The target is the plasmid pRiA4b Orf3-like domain-containing protein from bacteria.

Target sequence: MKNQIFKFRVSIDKRIYRVLEVKGGMSLYKFAETITKAYDFYFDHCFGFFNVTQGNIFDSEEVYELFTDLEDCESTPGAKGVKKEYVSAVFHPGKKMTFYFDYGDDWHFLTECLEVNEPNSQKKYPQVVEAKGKIEQYPIYDDEDEEDFDDDAFEEAINQR

Starting minibinder sequence: PRYEYIPLRKKRRTVEVFKFENDDGTYTLKIFYKKNGEHMARTLVVSKEEAEEIIEELRELYR

The two are predicted to dock like this:
Amino acid sequence: MKNQIFKFRVSIDKRIYRVLEVKGGMSLYKFAETITKAYDFYFDHCFGFFNVTQGNIFDSEEVYELFTDLEDCESTPGAKGVKKEYVSAVFHPGKKMTFYFDYGDDWHFLTECLEVNEPNSQKKYPQVVEAKGKIEQYPIYDDEDEEDFDDDAFEEAINQR
Amino acid sequence: PRYEYIPLRKKRRTVEVFKFENDDGTYTLKIFYKKNGEHMARTLVVSKEEAEEIIEELRELYR
């Protein structure tokens, strides 16, 4: 399964989606990064995969969060991490999860495994095989308004403790 | 118990702050950021007053 190709539809809604092909051995961390790249998002926030896809995702019983890997604790009780869990262990054809990205902006991507195939020697993976619709991560900000991370000021604010 | 997301003023920065009140009255702050292409975290267990001070300092940094 780790060498097989998992095909996903990853959608905000029926008009805005990406179809991806990834290796089954890809970590959920790399899968999250792959999704954000397919949407031209910066991979700049915390995230998770949640099994509830309709309603409140925080009612989910199957959860994989970056929180868990970074701090050995859970934002959501019972959550697993994303760095040691991989696509083929979590997904199978027909399975849906919510990819939740950015706890401030609350991006929800419906992540559906469509099929599993043998790799094609003429393709490189991961790849985007279909893209529909546009969405901007930061639609009301000018790119010139972005601030660089100031390590010294940040460290001073939290390390005096 | 769930963590409370603490919004900072600018959403384009990588810093995310979560707060949880512990049973003993202390607070756990989870501070997430990205540095040199890597997701990073700091955990602080502090008094209520210290938690409020740290959050305000971060808000001023990222106002």

All structures and effects here are computed, so each verdict reflects a modelled interface and not a laboratory measurement.

## Variant 1

The substitution p.Lys11Gly removes a loop side chain that grazes target His45, Asp105 and Tyr138. The modelled interaction gets stronger, and this variant becomes the parent sequence. The binder shifts, leaving Gly11 near target Tyr141, Asp142, Asp143 and Glu146, while binder Arg9, Lys10 and Arg12 find new contacts. Glycine's small size and flexibility probably allow this repositioning.

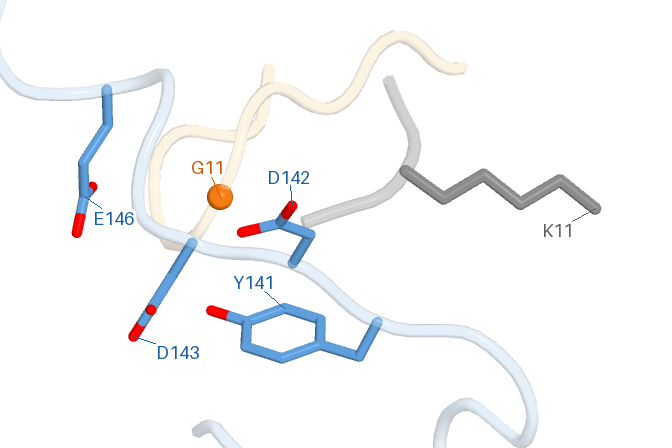
p.Lys11Gly near target Tyr141, Asp142, Asp143 and Glu146, with the old binder overlaid on the new pose (old side chain gray, new residue orange, target blue). Only one of the repeated predictions is pictured each time, with dashes for its possible hydrogen bonds; the discussion ignores those that don't recur across predictions.

## Variant 2

Here p.Arg2Pro, in a loop without steady target contact, joins p.Phe32Val and p.Lys34Leu in strand 3. Phe32 rests against target Cys46, Phe67, Leu70 and Glu71, and Lys34 hydrogen-bonds to the target Phe43 backbone. The combination is predicted to be beneficial and is carried forward. Pro2 stays free, Val32 keeps Cys46 and Leu70, and Leu34 meets target Asp44. Smaller side chains may seat the strand better, but no substitution can be credited alone.

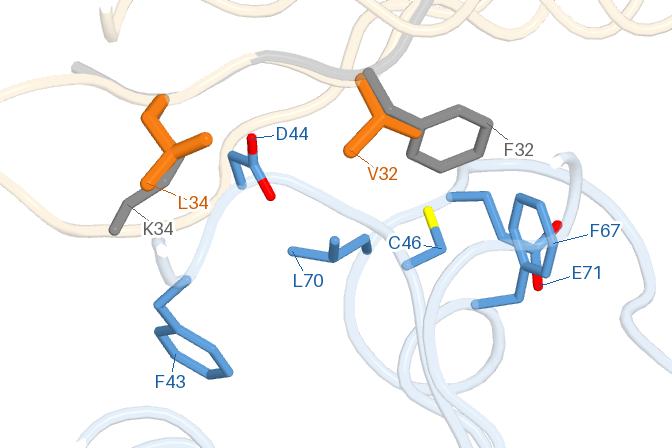
p.Phe32Val and p.Lys34Leu with target Phe43, Asp44, Cys46, Phe67 and Leu70.

## Variant 3

In strand 4, p.Arg42Gln replaces a residue that lies against target Ile158 and hydrogen-bonds to Asn159. The predicted effect is neutral, so the parent sequence stays. Glutamine preserves both contacts and adds a hydrogen bond to the Ile158 backbone, suggesting that positive charge is dispensable here.

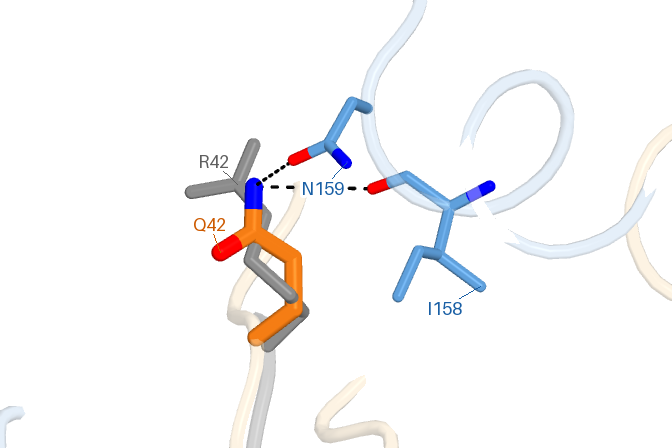
p.Arg42Gln beside target Ile158 and Asn159.

## Variant 4

Arg13, in strand 2, contacts target Glu146 and Phe149 and forms a salt bridge with Asp151. With p.Arg13His, the modelled interaction is essentially unchanged, and the substitution is not kept. Histidine retains the packing without the salt bridge, so that charge pair seems to contribute little.

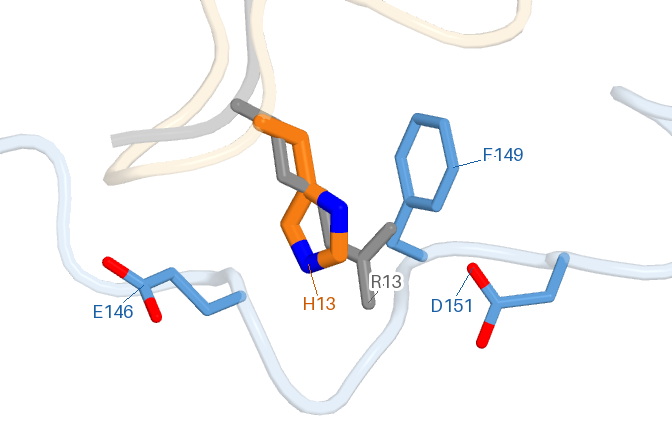
p.Arg13His with target Glu146, Phe149 and Asp151.

## Variant 5

The substitution p.His39Arg alters a strand 4 residue that nestles against target Tyr29, Phe43 and Leu66 and hydrogen-bonds to Tyr29 and the His45 backbone. By the score, it is far inferior to the parent sequence. Arginine bonds to the Phe43 and His45 backbones and still touches Leu66, but loses Tyr29 and the packing on Phe43. This largely hydrophobic pocket probably suits a ring better than a long, charged chain.

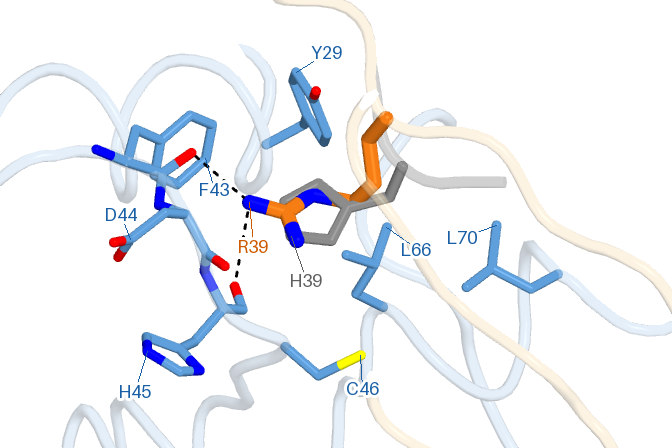
p.His39Arg among target Tyr29, Phe43, His45 and Leu66.

## Variant 6

This variant combines p.Arg12Tyr, p.Arg13Lys and p.Val32Glu. Loop residue Arg12 hydrogen-bonds to target Tyr42 and Glu146, Arg13 contacts Glu146, Phe149 and Asp151, and Val32 touches Cys46 and Leu70. The modelled interaction gets much weaker, and the set is dropped. Tyr12 merely leans on Glu146, Lys13 keeps the Asp151 salt bridge, and Glu32 brings a charge against Cys46 and Leu70. Either the lost hydrogen bonds or the charge on a nonpolar patch could be responsible.

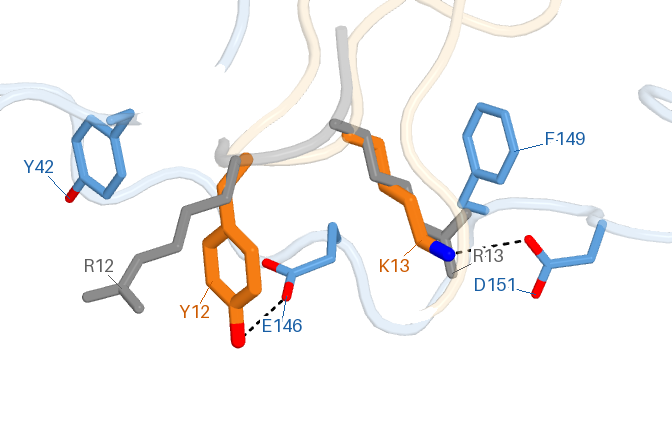
p.Arg12Tyr and p.Arg13Lys with target Tyr42, Glu146, Phe149 and Asp151.

## Variant 7

Two strand 1 substitutions, p.Tyr5Leu and p.Arg9Lys, accompany p.Ile54Leu in the helix. Tyr5 hydrogen-bonds to target His45 and covers Tyr103 and Gly104, while Arg9 touches Tyr138 and Ile54 touches Arg161. Together they are predicted to be strongly deleterious and are discarded. Leu5 retains only Tyr103, Lys9 keeps Tyr138, and Leu54 moves to target Ala157. Losing tyrosine's ring and hydroxyl is a plausible cause, though it is not tested alone.

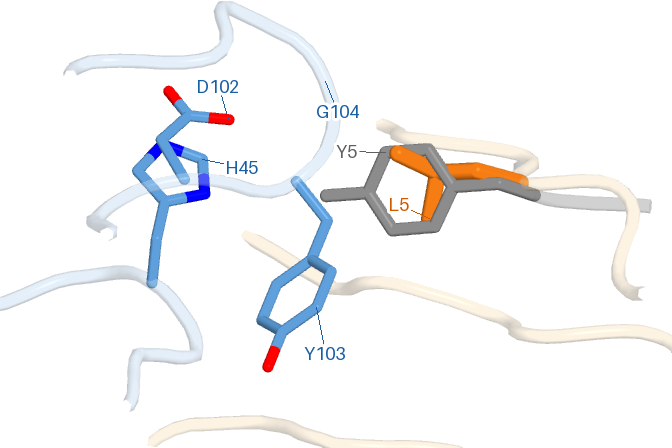
p.Tyr5Leu near target His45, Tyr103 and Gly104.

## Variant 8

Glu16, in strand 2, lies against target His45 and Cys46, hydrogen-bonding to the former and to the backbone of the latter. Shortening it through p.Glu16Ser makes the modelled interaction weaker, so glutamate stays. Serine only brushes His45 and appears too short to make either bond.

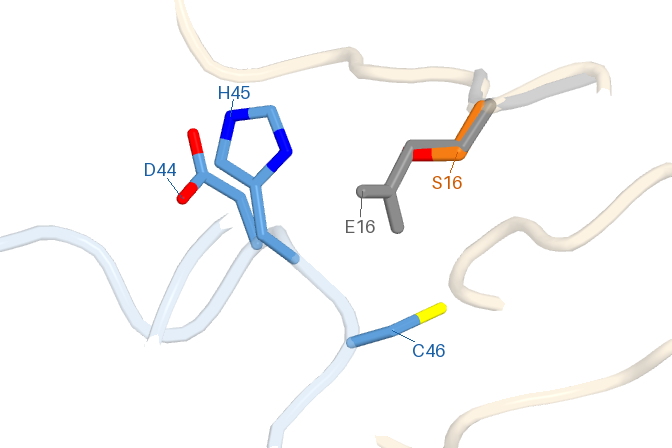
p.Glu16Ser beside target Asp44, His45 and Cys46.

## Variant 9

Next, p.Glu16Gln is combined with p.Ile31Met and p.Leu34Phe in strand 3. Glu16 bonds to target His45 and Cys46, Ile31 touches Ile158, and Leu34 touches Asp44. This variant is inferior by the score and is set aside. Met31 keeps Ile158, and Phe34 turns to target Phe43. Gln16 still touches His45 but bonds to the Asp44 backbone instead. As with serine, glutamate's hydrogen bonds disappear, hinting that the carboxylate matters, although the other substitutions may contribute.

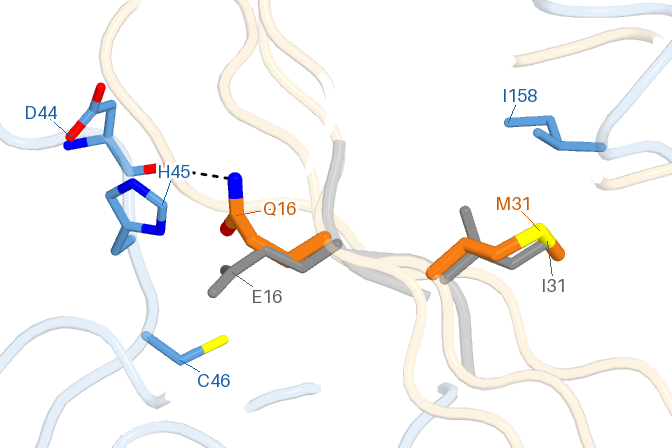
p.Glu16Gln and p.Ile31Met with target Asp44, His45, Cys46 and Ile158.

## Variant 10

Near the binder's N-terminus, p.Tyr3Thr replaces a loop residue that only skims target Tyr103. The change is predicted to be neutral and is not adopted. Threonine makes no lasting contact, but in this parent sequence there seems to be little to lose.

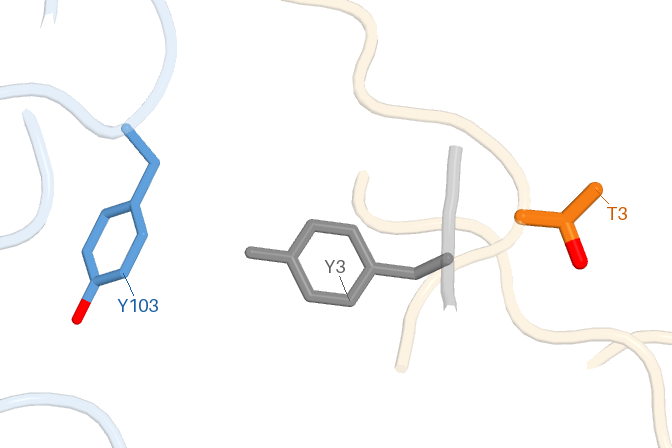
p.Tyr3Thr near target Tyr103.

## Variant 11

The substitution p.Gly11Lys restores the original loop residue where glycine lightly touches target Glu146. The modelled interaction becomes much weaker, and glycine is retained. Lysine reaches target Asp142 and Asp145, but the binder shifts, and its Arg9, Lys10 and Arg12 lose contacts with target Tyr138, Asp148 and Glu146, respectively. Together with variant 1, this suggests that the loop's fit matters more than adding positive charge beside acidic residues.

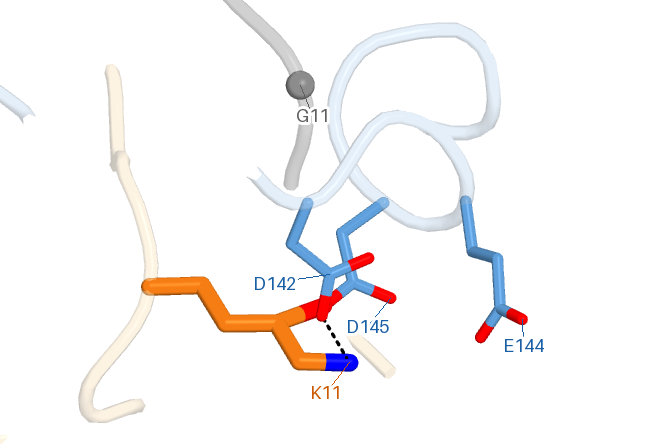
p.Gly11Lys near target Asp142, Glu144 and Asp145, with the old binder overlaid on the new pose.

## Variant 12

This variant carries p.Pro7Leu in strand 1, p.His39Phe in strand 4 and p.Tyr62Phe in the helix. Pro7 grazes target His45, His39 occupies the pocket at Tyr29, Phe43 and Leu66, and Tyr62 contacts Phe149 and Phe154. Superior by the score, it becomes the parent sequence.

Leu7 now rests on His45, and Phe62 keeps tyrosine's partners. Phe39 gives up histidine's hydrogen bonds but packs against target Tyr29, Phe43, Asp44, His45, Leu66 and Leu70. Fuller nonpolar packing would fit the contrast with arginine in variant 5, although the gain belongs to the three substitutions jointly.

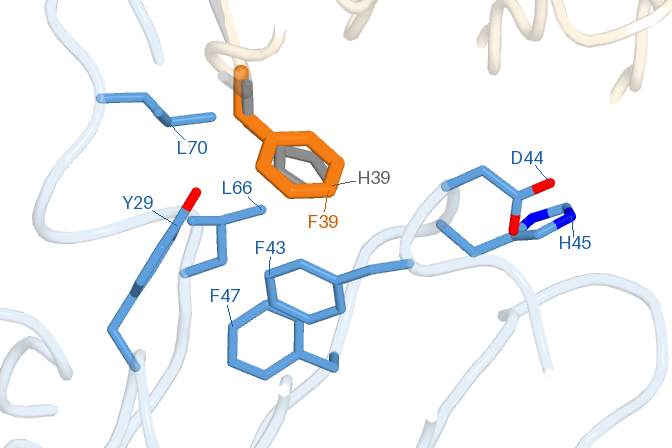
p.His39Phe among target Tyr29, Phe43, Asp44, His45, Leu66 and Leu70.

## Variant 13

The binder's first residue has no steady target contact, and p.Pro1Ser replaces it. The substitution is predicted to be beneficial and is kept. Ser1 settles against target Phe58 and Tyr103, while binder Pro2 reaches Phe58 and Tyr3 reaches Phe67. Farther along, binder Arg9 gains a salt bridge with target Asp44. A less rigid terminus may let the whole segment lie closer to the target.

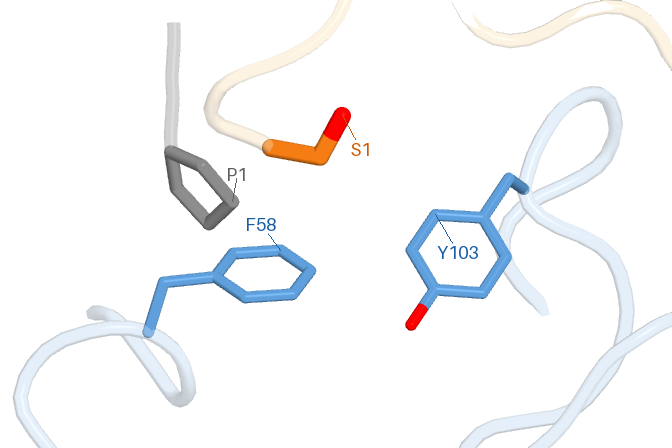
p.Pro1Ser beside target Phe58 and Tyr103, with the old binder overlaid on the new pose.

## Variant 14

In strand 2, p.Val15Ala and p.Phe20Arg accompany p.Tyr33Trp in strand 3. Val15 touches target Phe154, Phe20 skims Glu74, and Tyr33 contacts Phe154 and Ile158. The modelled interaction holds about level, so the parent sequence stands. Ala15 and Trp33 keep the same partners, and Arg20 forms a salt bridge with Glu74. Several contacts of the binder's N-terminus vanish, so gains and losses may cancel.

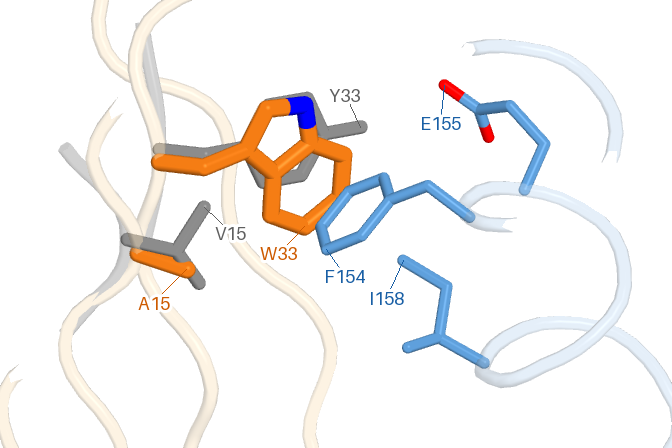
p.Tyr33Trp and p.Val15Ala with target Phe154, Glu155 and Ile158.

## Variant 15

Here p.Leu7Ile and p.Arg9Met in strand 1 join p.Thr43Val in strand 4. Leu7 touches target His45, Arg9 forms a salt bridge with Asp44 and a hydrogen bond with Tyr138, and Thr43 makes several hydrogen bonds with Asp72. The set is far inferior by the score and is not carried forward. Ile7 loses contact, Met9 moves to target Glu147, and Val43 touches Asp72 and Cys73 without hydrogen bonds. Stripping polar groups from two anchoring sites probably contributes, though the effects cannot be separated.

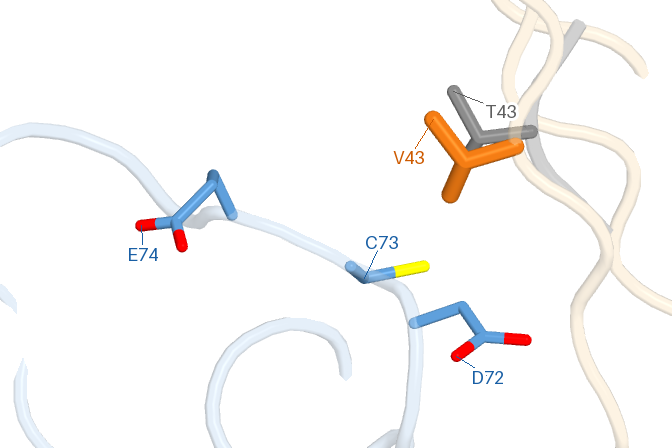
p.Thr43Val with target Asp72, Cys73 and Glu74.

## Variant 16

The substitutions are p.Gly11Gln in the loop, p.Glu16Ile in strand 2 and p.Lys35His in strand 3. Gly11 shares a backbone hydrogen bond with target Glu144, Glu16 bonds to His45 and Cys46 despite the like charge of nearby Asp102, and Lys35 forms a salt bridge with Glu155. The predicted effect is strongly deleterious, and the parent sequence stays. Gln11 only rests on Glu144, Ile16 turns to target Phe67, and His35 loses contact. The result fits earlier preferences at positions 11 and 16 without isolating either.

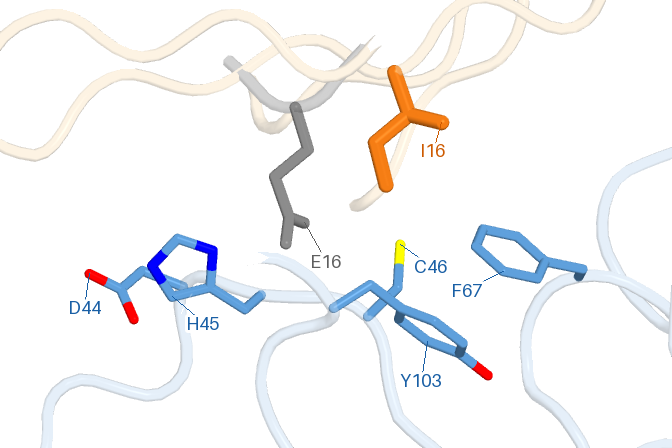
p.Glu16Ile near target His45, Cys46, Phe67 and Tyr103.

## The resulting design

Variant 13 is the best design overall, with a confidently predicted interface and a modelled interaction far stronger than at the start. It carries p.Pro1Ser, p.Arg2Pro, p.Pro7Leu, p.Lys11Gly, p.Phe32Val, p.Lys34Leu, p.His39Phe and p.Tyr62Phe.

Final sequence: SPYEYILLRKGRRTVEVFKFENDDGTYTLKIVYLKNGEFMARTLVVSKEEAEEIIEELRELFR

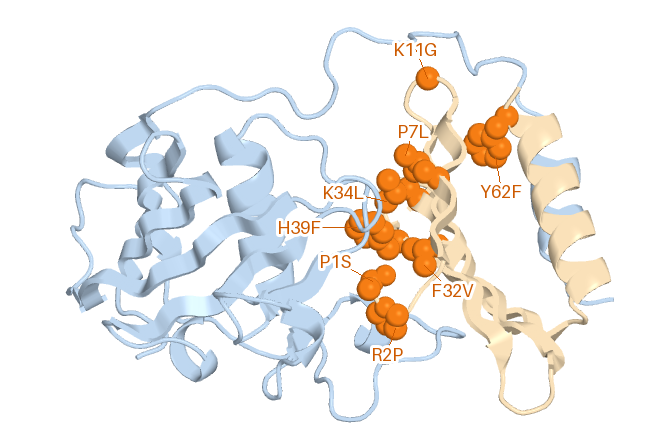
The whole final complex, with the target pale blue, the binder pale orange and side chains that differ from the start as orange spheres.

Against this target, the predictions favor an aromatic ring at binder position 39, in the pocket lined by target Tyr29, Phe43, Leu66 and Leu70. Single substitutions also support glycine at 11 beside the target's acidic loop, glutamate at 16 for His45 and Cys46, and serine over proline at 1, near Phe58 and Tyr103.

Combined substitutions suggest, less firmly, a small nonpolar residue at binder position 32 and hydrogen-bonding side chains at 5, 9, 12 and 43. Binder Val15, Ile31, Tyr33, Leu58 and Leu61 supply hydrophobic cover for target Phe154 and Ile158, while positions 13 and 42 tolerate losing their charge. The predictions argue against arginine at 39, lysine at 11 and serine at 16, and against giving up well-placed hydrogen bonds without better packing in return.